The target is a DUF4442 domain-containing protein from a Bdellovibrionales bacterium.

Target sequence: MLEFMIAKLPSPLCHTVALRLFGITKVPMIGKLRPRVITLSEDSLELVIPITRFSRNHLHSMYLGALVVGADCAGGYYAYHLIQKSQQPVSLVFKNLQATFLRRAHHDVYFQCTDGKRIQDLVQRALLSGEREDEVVTISAFTKTKEGEKHSRQEVASFSLTISLKKRGTN

Starting minibinder sequence: DEVVLFARIVRDGDGKRVVVVIGVYDDDGDQYQQEEFELSLEQFDDLIESFEDDEELQEALEALEERAERS

This is the structural model for those sequences.
Amino acid sequence: MLEFMIAKLPSPLCHTVALRLFGITKVPMIGKLRPRVITLSEDSLELVIPITRFSRNHLHSMYLGALVVGADCAGGYYAYHLIQKSQQPVSLVFKNLQATFLRRAHHDVYFQCTDGKRIQDLVQRALLSGEREDEVVTISAFTKTKEGEKHSRQEVASFSLTISLKKRGTN
Amino acid sequence: DEVVLFARIVRDGDGKRVVVVIGVYDDDGDQYQQEEFELSLEQFDDLIESFEDDEELQEALEALEERAERS
Repeated sequence: MLEFMIAKLPSPLCHTVALRLFGITKVPMIGKLRPRVITLSEDSLELVIPITRFSRNHLHSMYLGALVVGADCAGGYYAYHLIQKSQQPVSLVFKNLQATFLRRAHHDVYFQCTDGKRIQDLVQRALLSGEREDEVVTISAFTKTKEGEKHSRQEVASFSLTISLKKRGTN
Repeated sequence: DEVVLFARIVRDGDGKRVVVVIGVYDDDGDQYQQEEFELSLEQFDDLIESFEDDEELQEALEALEERAERS
């Protein structure tokens, strides 16, 4: 058995690697979409799903299923990260997903969740209570455009997800 | 905190697997493990391919795969 150091990683890249590894080993649909974490802080997470032949529909816009996966990752990854960091066995499921699709997405789609503190509280509640704990988060999906020197973002969808956590081995 | 990606090559009979580990080191240099991922060689190829947008990381992963093939 041989051990090798591959790289020291800046924070966004380590989360990208973690998310892609989770995809390749546990949920192939996530892995195939090649999500990339742009930022993660205590307050917010932003990731991007690239528009590719795999992720787009026949109208050259991002497929509905790819948008849902992006929202899934944006809403759930920070909770997953905190759970892994706790080294406690906690299950994470989504009890509810609601979406509003506003525009066709013809470019890479960014997914942002700014409910980081609500997610922190959720994880703490689940760890301390040992009971099933729920929380609702909102994800904004948007494309970014640059026209001349102006940067703008255009919202393509909005999601509401109910995250449900249960610490395992307590009931 | 420093985040380090490292791997272990595991042999089981004629099969080879790669265990990729995301480890975090605190300021005292103590490591606590964040997560391990066990990969077949085919899954490891998928990982390498998924990082075509990061040539430096892709090259590091390819070098590890090359060692695993020889070992």

All structures and changes in binding described here come from computation, not from measurement.

## Mutant 1: L5V and F37V

Swapping L5V and F37V into the starting design makes predicted affinity much lower. In the parent, the binder's Leu5 forms backbone hydrogen bonds with target Ile6 and Ala7 and rests against Ile6, Leu9 and Val17. The binder's Phe37 covers target Leu21, Phe22 and Thr25. The mutant has no reliable pose, perhaps because two short valines leave these hydrophobic patches underfilled, though their effects cannot be separated.

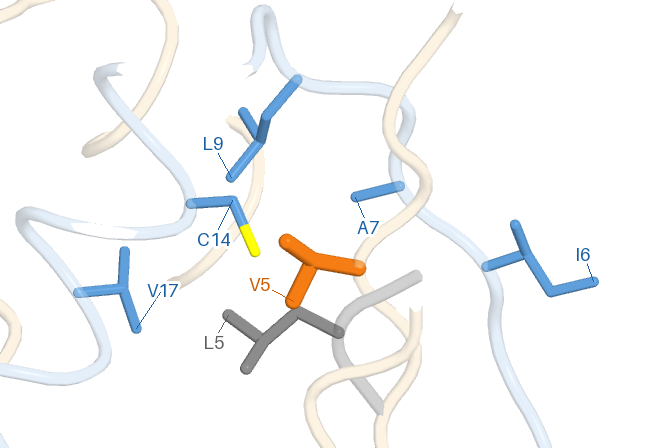
L5V near target Ile6, Ala7, Leu9, Cys14 and Val17, with the old side chain in gray, the new one in orange and target residues in blue. In every panel, a dashed line is a polar contact in that particular model; the text goes by what most predictions agree on, which may be fewer bonds.

## Mutant 2: L5H

L5H alone is predicted to impair binding. The mutant cannot be placed on the target with confidence, so its contacts are unknown. Histidine's polar ring is probably a poor substitute for leucine among the target's nonpolar Ile6, Leu9 and Val17.

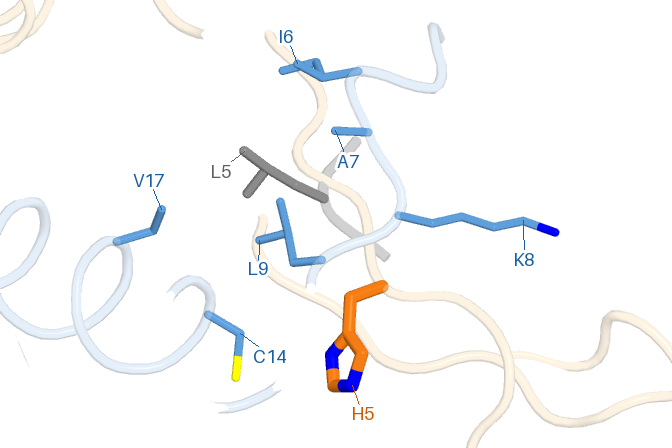
L5H laid onto the parent's pose, beside target Ile6, Leu9 and Val17.

## Mutant 3: L5Y and R11F

With L5Y and R11F together, the modelled interface deteriorates. Again no dependable pose emerges. The binder's Arg11 has no consistent target contact to lose, so suspicion falls on the bulky tyrosine replacing Leu5, although the pair does not isolate it. The starting design remains the parent.

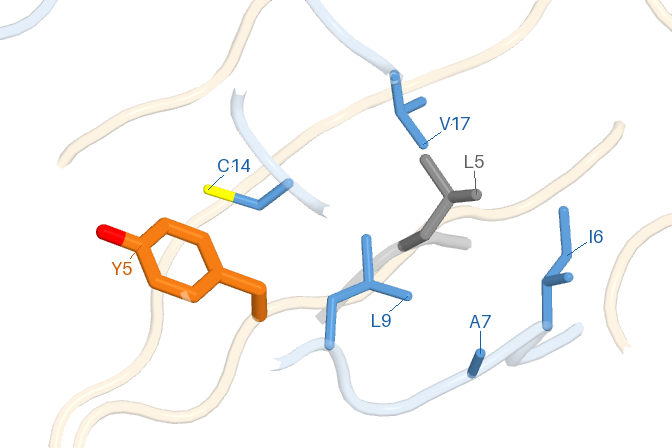
L5Y laid onto the parent's pose, beside target Ile6, Leu9 and Val17.

## Mutant 4: I22L

The swap I22L is predicted to improve binding greatly. Ile22, on the binder's second strand, touches target Ala18, whereas leucine reaches both Ala18 and Leu21. The two side chains are the same size, but leucine branches farther from the backbone, which may let it fit the target's helix more closely. This mutant becomes the parent.

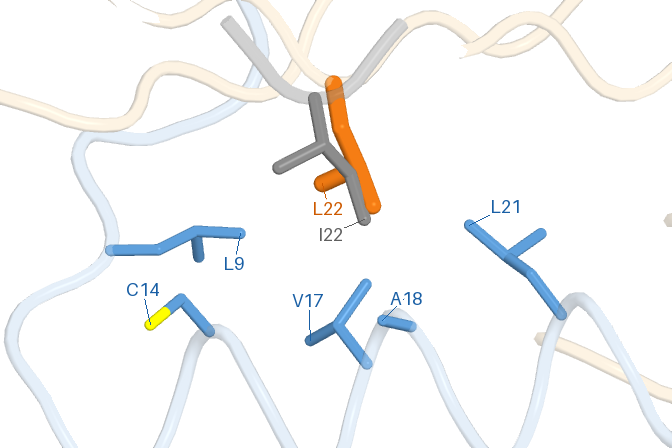
I22L with target Ala18, Leu21 and their neighbours.

## Mutant 5: R8Y and R11F

Adding R8Y and R11F gives higher predicted affinity. The binder's Arg8 lies against target Glu3 and forms a salt bridge with it. Tyrosine gives up the charge pair but contacts both Glu3 and Met1, so a broad ring may serve better here than an exposed salt bridge. Binder position 11 makes no lasting target contact before or after. Neither swap can take sole credit, and both pass into the new parent.

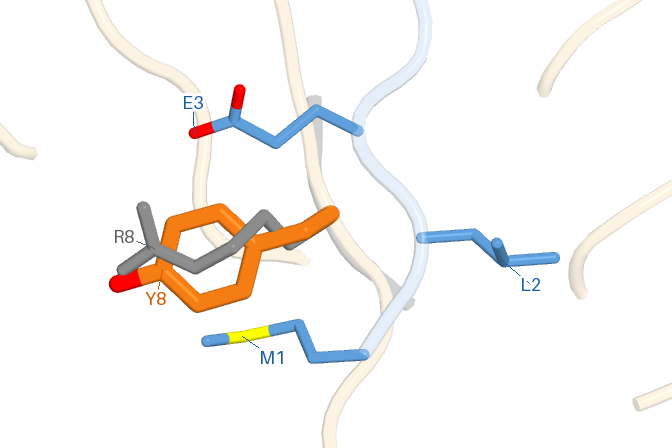
R8Y beside target Met1, Leu2 and Glu3.

## Mutant 6: L5Y and A7I

Combining L5Y with A7I makes the modelled interface deteriorate sharply. The pose shifts, and the binder's first strand changes partners. Tyr5 bonds to the backbone of target Leu9 instead of Ile6 and Ala7, with its ring against Ser11 and Cys14. Binder position 7 trades its backbone bond with target Phe4 for one with Ala7, and the salt bridge from binder Glu2 to target Lys8 disappears. The larger side chains may not fit the original strand alignment.

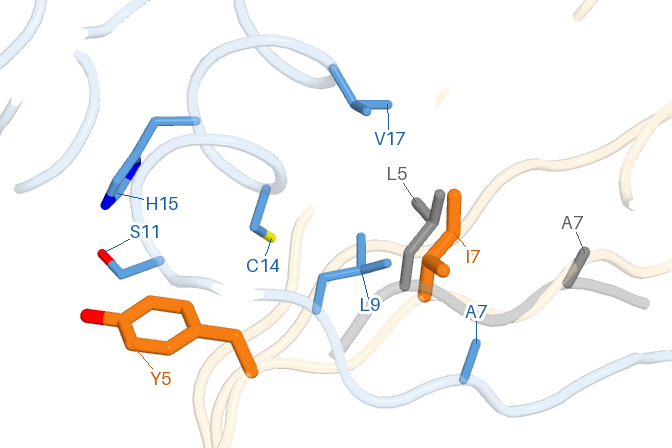
L5Y and A7I, with the old binder laid onto the new pose, near target Ala7, Leu9, Ser11 and Cys14.

## Mutant 7: E49F

Predicted affinity is far lower with E49F. Position 49, in the binder's first helix, only grazes target Arg34 as either residue. Elsewhere, binder Leu5, Phe6 and Ile9 lose contact with target Val17, Glu3 and Phe4, respectively. Removing a negative charge near an arginine could be costly, but the local contacts do not explain so large a drop.

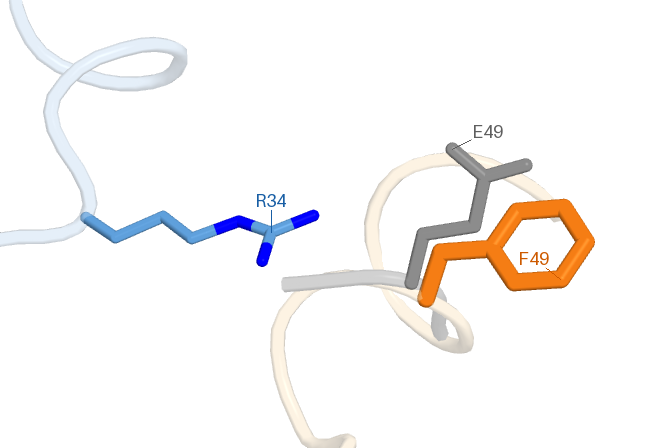
E49F near target Arg34.

## Mutant 8: L47F

L47F is predicted to impair binding severely. Leu47, in the binder's first helix, sits against target Leu21 and Ile24, and phenylalanine keeps both while adding Val17. However, the binder's Leu5 loses Val17, along with its packing and backbone bond to target Ile6. The ring seems to crowd a shared surface, and new contacts from binder Phe6 and Ala7 do not compensate.

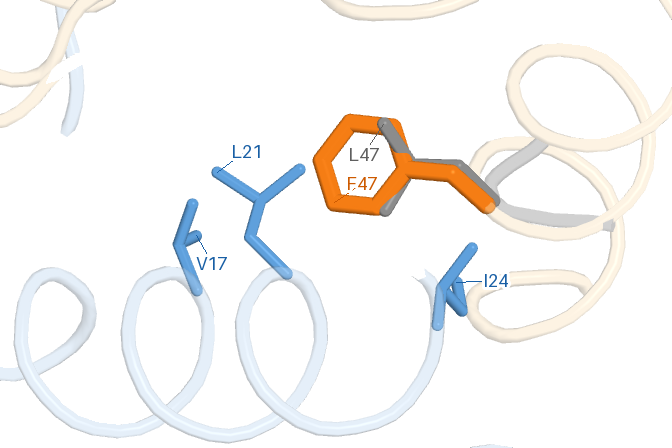
L47F against target Val17, Leu21 and Ile24.

## Mutant 9: Q33L

The modelled interface deteriorates markedly with Q33L. Gln33, on the binder's third strand, touches target Lys85, and leucine touches Gln84 as well. Meanwhile, binder Leu5, Phe6 and Ile9 lose the same contacts as with E49F. Glutamine may suit these polar neighbours better, though the link to the distant losses is unclear.

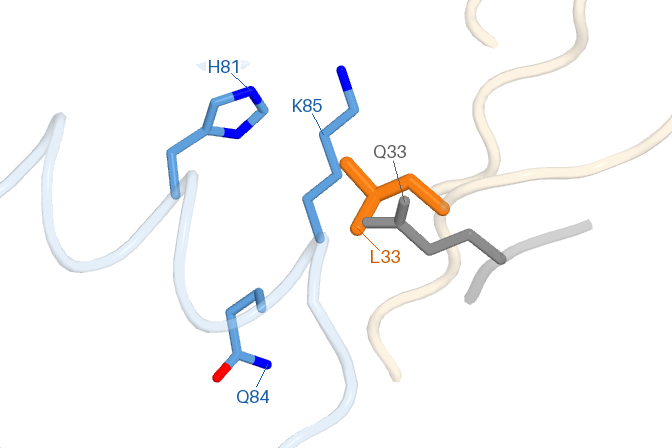
Q33L beside target His81, Gln84 and Lys85.

## Mutant 10: Y8L

Y8L leaves predicted affinity much lower. The binder's Tyr8 spans target Met1 and Glu3, while leucine contacts Phe4 instead. Farther along the strand, binder Leu5 loses its backbone bond to target Ile6, and binder Val3 loses its side-chain contact with Leu9. Hydrophobicity alone is evidently not enough here, and the reach shared by tyrosine and arginine may help hold the target's N-terminal segment in place.

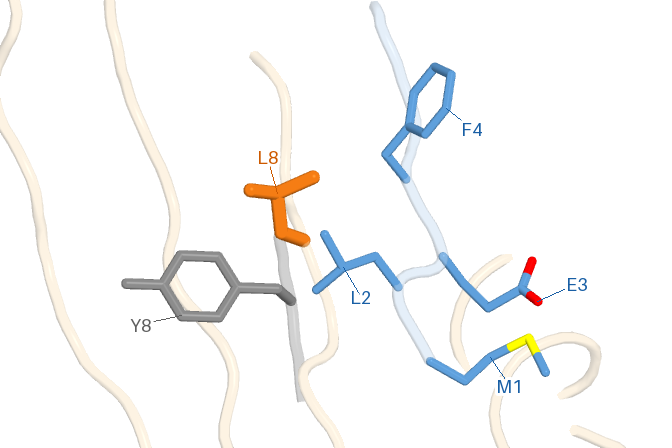
Y8L with target Met1, Leu2, Glu3 and Phe4.

## Mutant 11: V10K and F51M

Together, V10K and F51M are predicted to impair binding substantially. Binder position 10 has no stable target contact as valine or lysine. The binder's Phe51 covers target Thr16, Val17 and Arg20, of which methionine retains only Arg20. Losing the ring's broad face is a plausible cause, but the lysine may also contribute.

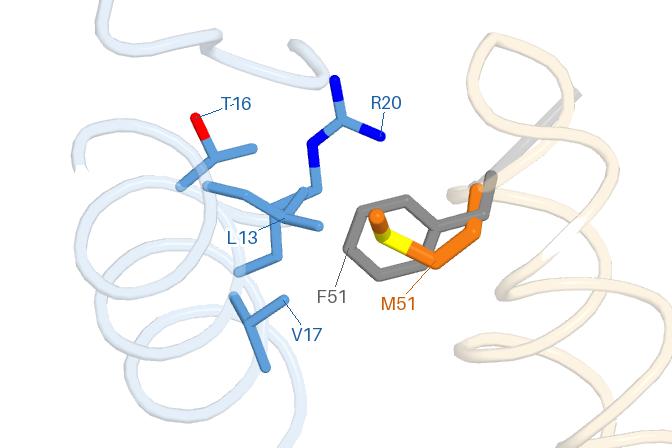
F51M near target Leu13, Thr16, Val17 and Arg20.

## Mutant 12: A7I and V10K

Pairing A7I with V10K causes a large deterioration in the modelled interface. The backbone bond at binder position 7 moves from target Phe4 to Met5, and binder Leu5 loses its hold on target Ile6. The binder's new Lys10 merely brushes target Met1 and Leu2. Both mutants containing A7I alter the strand pairing, which suggests that position 7 needs a small residue, although the swap is never tested alone.

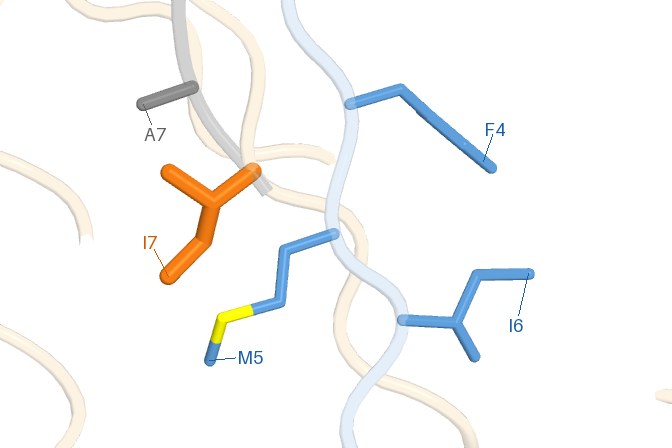
A7I alongside target Phe4, Met5 and Ile6.

## Mutant 13: F37A

Predicted affinity is dramatically lower after F37A. The binder's Phe37 lies across target Leu21, Phe22 and Thr25, whereas alanine hardly reaches Leu21 and Thr25 and misses Phe22. Nearby, binder Gln33 and Glu35 lose their packing against target Lys85 and Gln84. This single swap supports the idea that the position needs a large hydrophobic group, as the mutant containing F37V hinted.

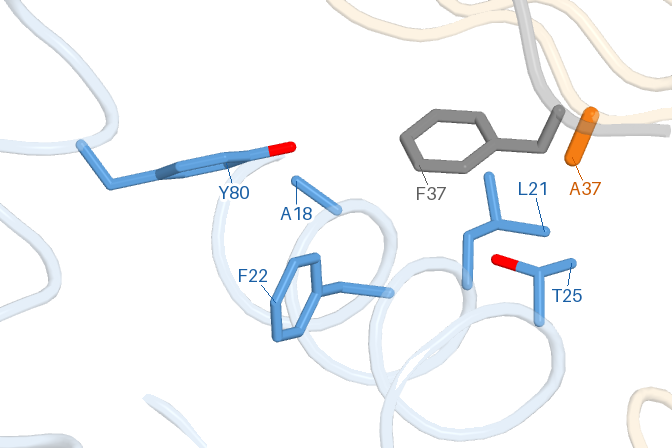
F37A facing target Leu21, Phe22 and Thr25.

## Mutant 14: V3S

V3S is predicted to impair binding heavily. Serine preserves the backbone bond from binder position 3 to target Leu9, as well as the contact with Cys14, but loses valine's packing against Leu9. Binder Phe37 also loses target Thr25. The backbone bond apparently needs the support of a nonpolar side chain, and serine is also less inclined than valine to form a strand.

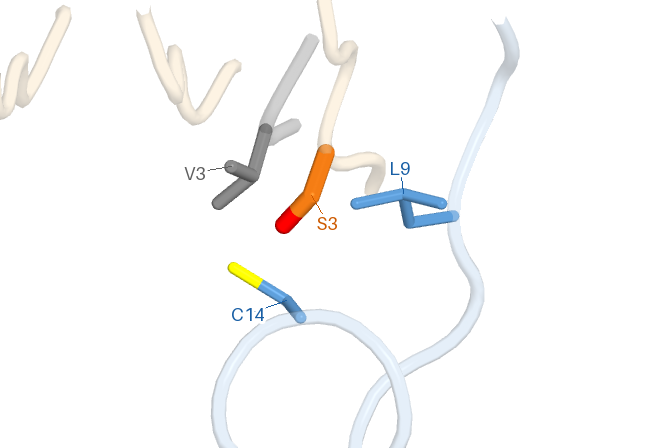
V3S next to target Leu9 and Cys14.

## Mutant 15: V20I

With V20I, the modelled interface deteriorates considerably. Both valine and isoleucine at this position on the binder's second strand touch target Leu21, and the only contact lost is between binder Leu5 and target Val17. The extra carbon may strain a tight fit, but the contacts say little about why the penalty is so large.

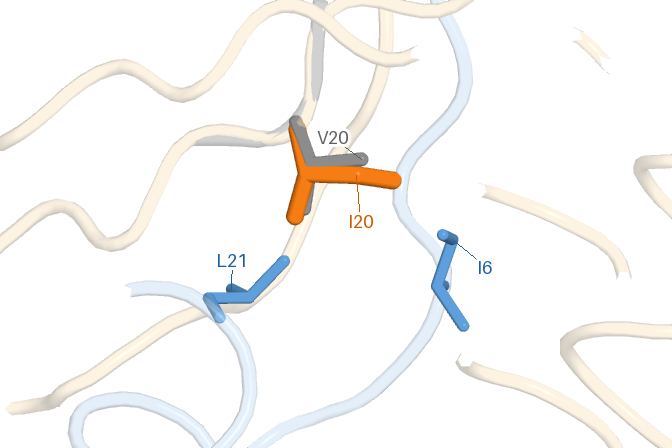
V20I near target Ile6 and Leu21.

## Mutant 16: V20S

For V20S, predicted affinity is far lower. The parent's Val20 meets target Leu21, while the serine mutant has no trustworthy pose to inspect. Since both a larger hydrophobic residue and a smaller polar one do poorly, this position seems to need valine's size as well as its nonpolar character.

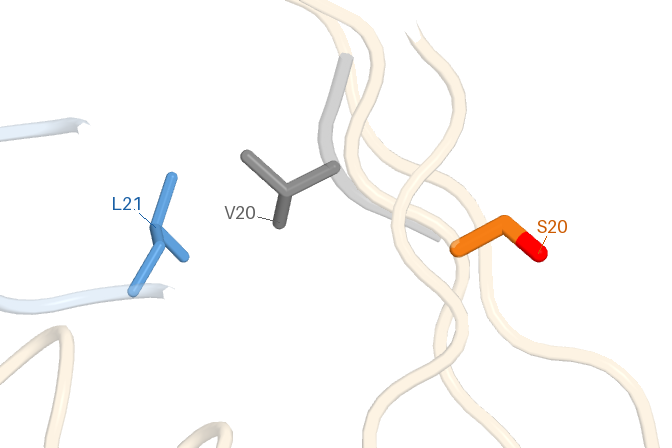
V20S laid onto the parent's pose, beside target Leu21.

## Mutant 17: F6Y and V10K

The combination of F6Y and V10K is predicted to impair binding greatly. The binder's Phe6 contacts target Glu3, while tyrosine contacts Ile6 instead, and Lys10 finds no regular partner. The added hydroxyl may reposition the ring. However, all three mutants carrying V10K fare badly, so replacing a strand-favoring valine could also be responsible.

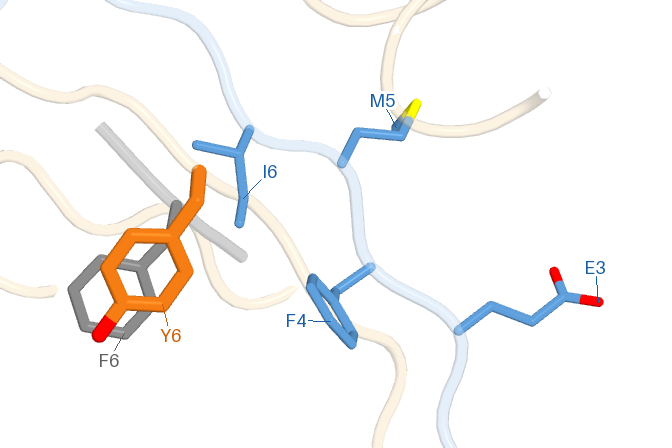
F6Y alongside target Glu3, Phe4, Met5 and Ile6.

## Mutant 18: F51I

F51I yields lower predicted affinity. Where the binder's Phe51 rests on target Thr16, Val17 and Arg20, isoleucine only skims Leu13, Val17 and Arg20. Binder Leu5 also loses target Ile6 and Val17, and a new salt bridge from binder Asp1 to target Lys85 does not make up the difference. As with methionine, an aliphatic side chain appears unable to cover what the aromatic ring does.

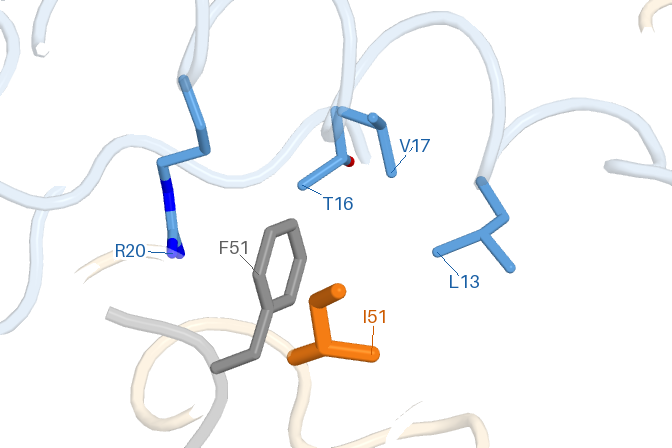
F51I near target Leu13, Thr16, Val17 and Arg20.

## The resulting design

Mutant 5, carrying I22L, R8Y and R11F, is the best design overall. Its predicted affinity is much higher than that of the starting design, and its interface is modelled with confidence.

Final sequence: DEVVLFAYIVFDGDGKRVVVVLGVYDDDGDQYQQEEFELSLEQFDDLIESFEDDEELQEALEALEERAERS

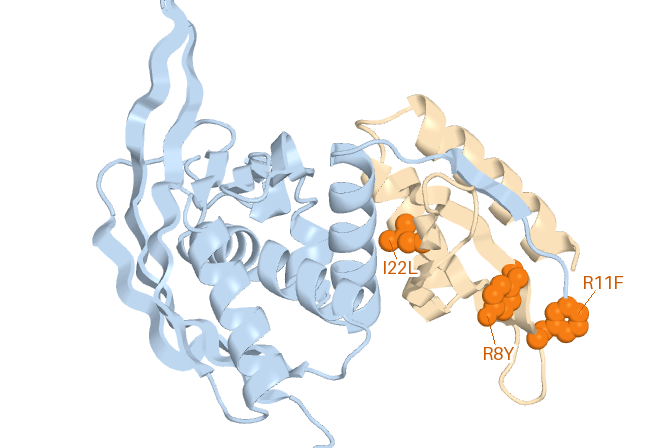
The whole final complex, with the target in pale blue, the binder in pale orange and the side chains that differ from the start as orange spheres.

## What the target wants from a binder

The predictions favor a binder strand that pairs with the target's N-terminal strand, with backbone bonds from binder Val3, Leu5 and Ala7 to target Leu9, Ala7, Ile6 and Phe4. They favor nonpolar valine at binder position 3, leucine at 5 and probably a small residue at 7. At position 8, tyrosine spanning target Met1 and Glu3 does much better than leucine. Its advantage over arginine is seen only together with R11F.

Against the target's helix from Thr16 to Thr25, the predictions favor closely fitted hydrophobic side chains. Target Leu21 is the hub, contacted by binder Val20, Leu22, Phe37, Leu39 and Leu47. Leucine at 22 is the one gain traceable to a single swap, and phenylalanine is preferred at both 37 and 51. Polar contacts border this core: binder Glu2, Glu52 and Asp53 form salt bridges with target Lys8, Arg34 and Arg20, and binder Glu35 hydrogen-bonds to target Tyr80, though none of these binder residues is varied here.

The models argue against polar residues at binder positions 3, 5 and 20, extra bulk at 20 and 47, smaller side chains at 37 and 51, and hydrophobic replacements for Gln33 and Glu49 at the rim. An added local contact, as with L47F or Q33L, can accompany much lower predicted affinity, so a swap is best judged by whether the strand pairing and the surrounding packing survive it.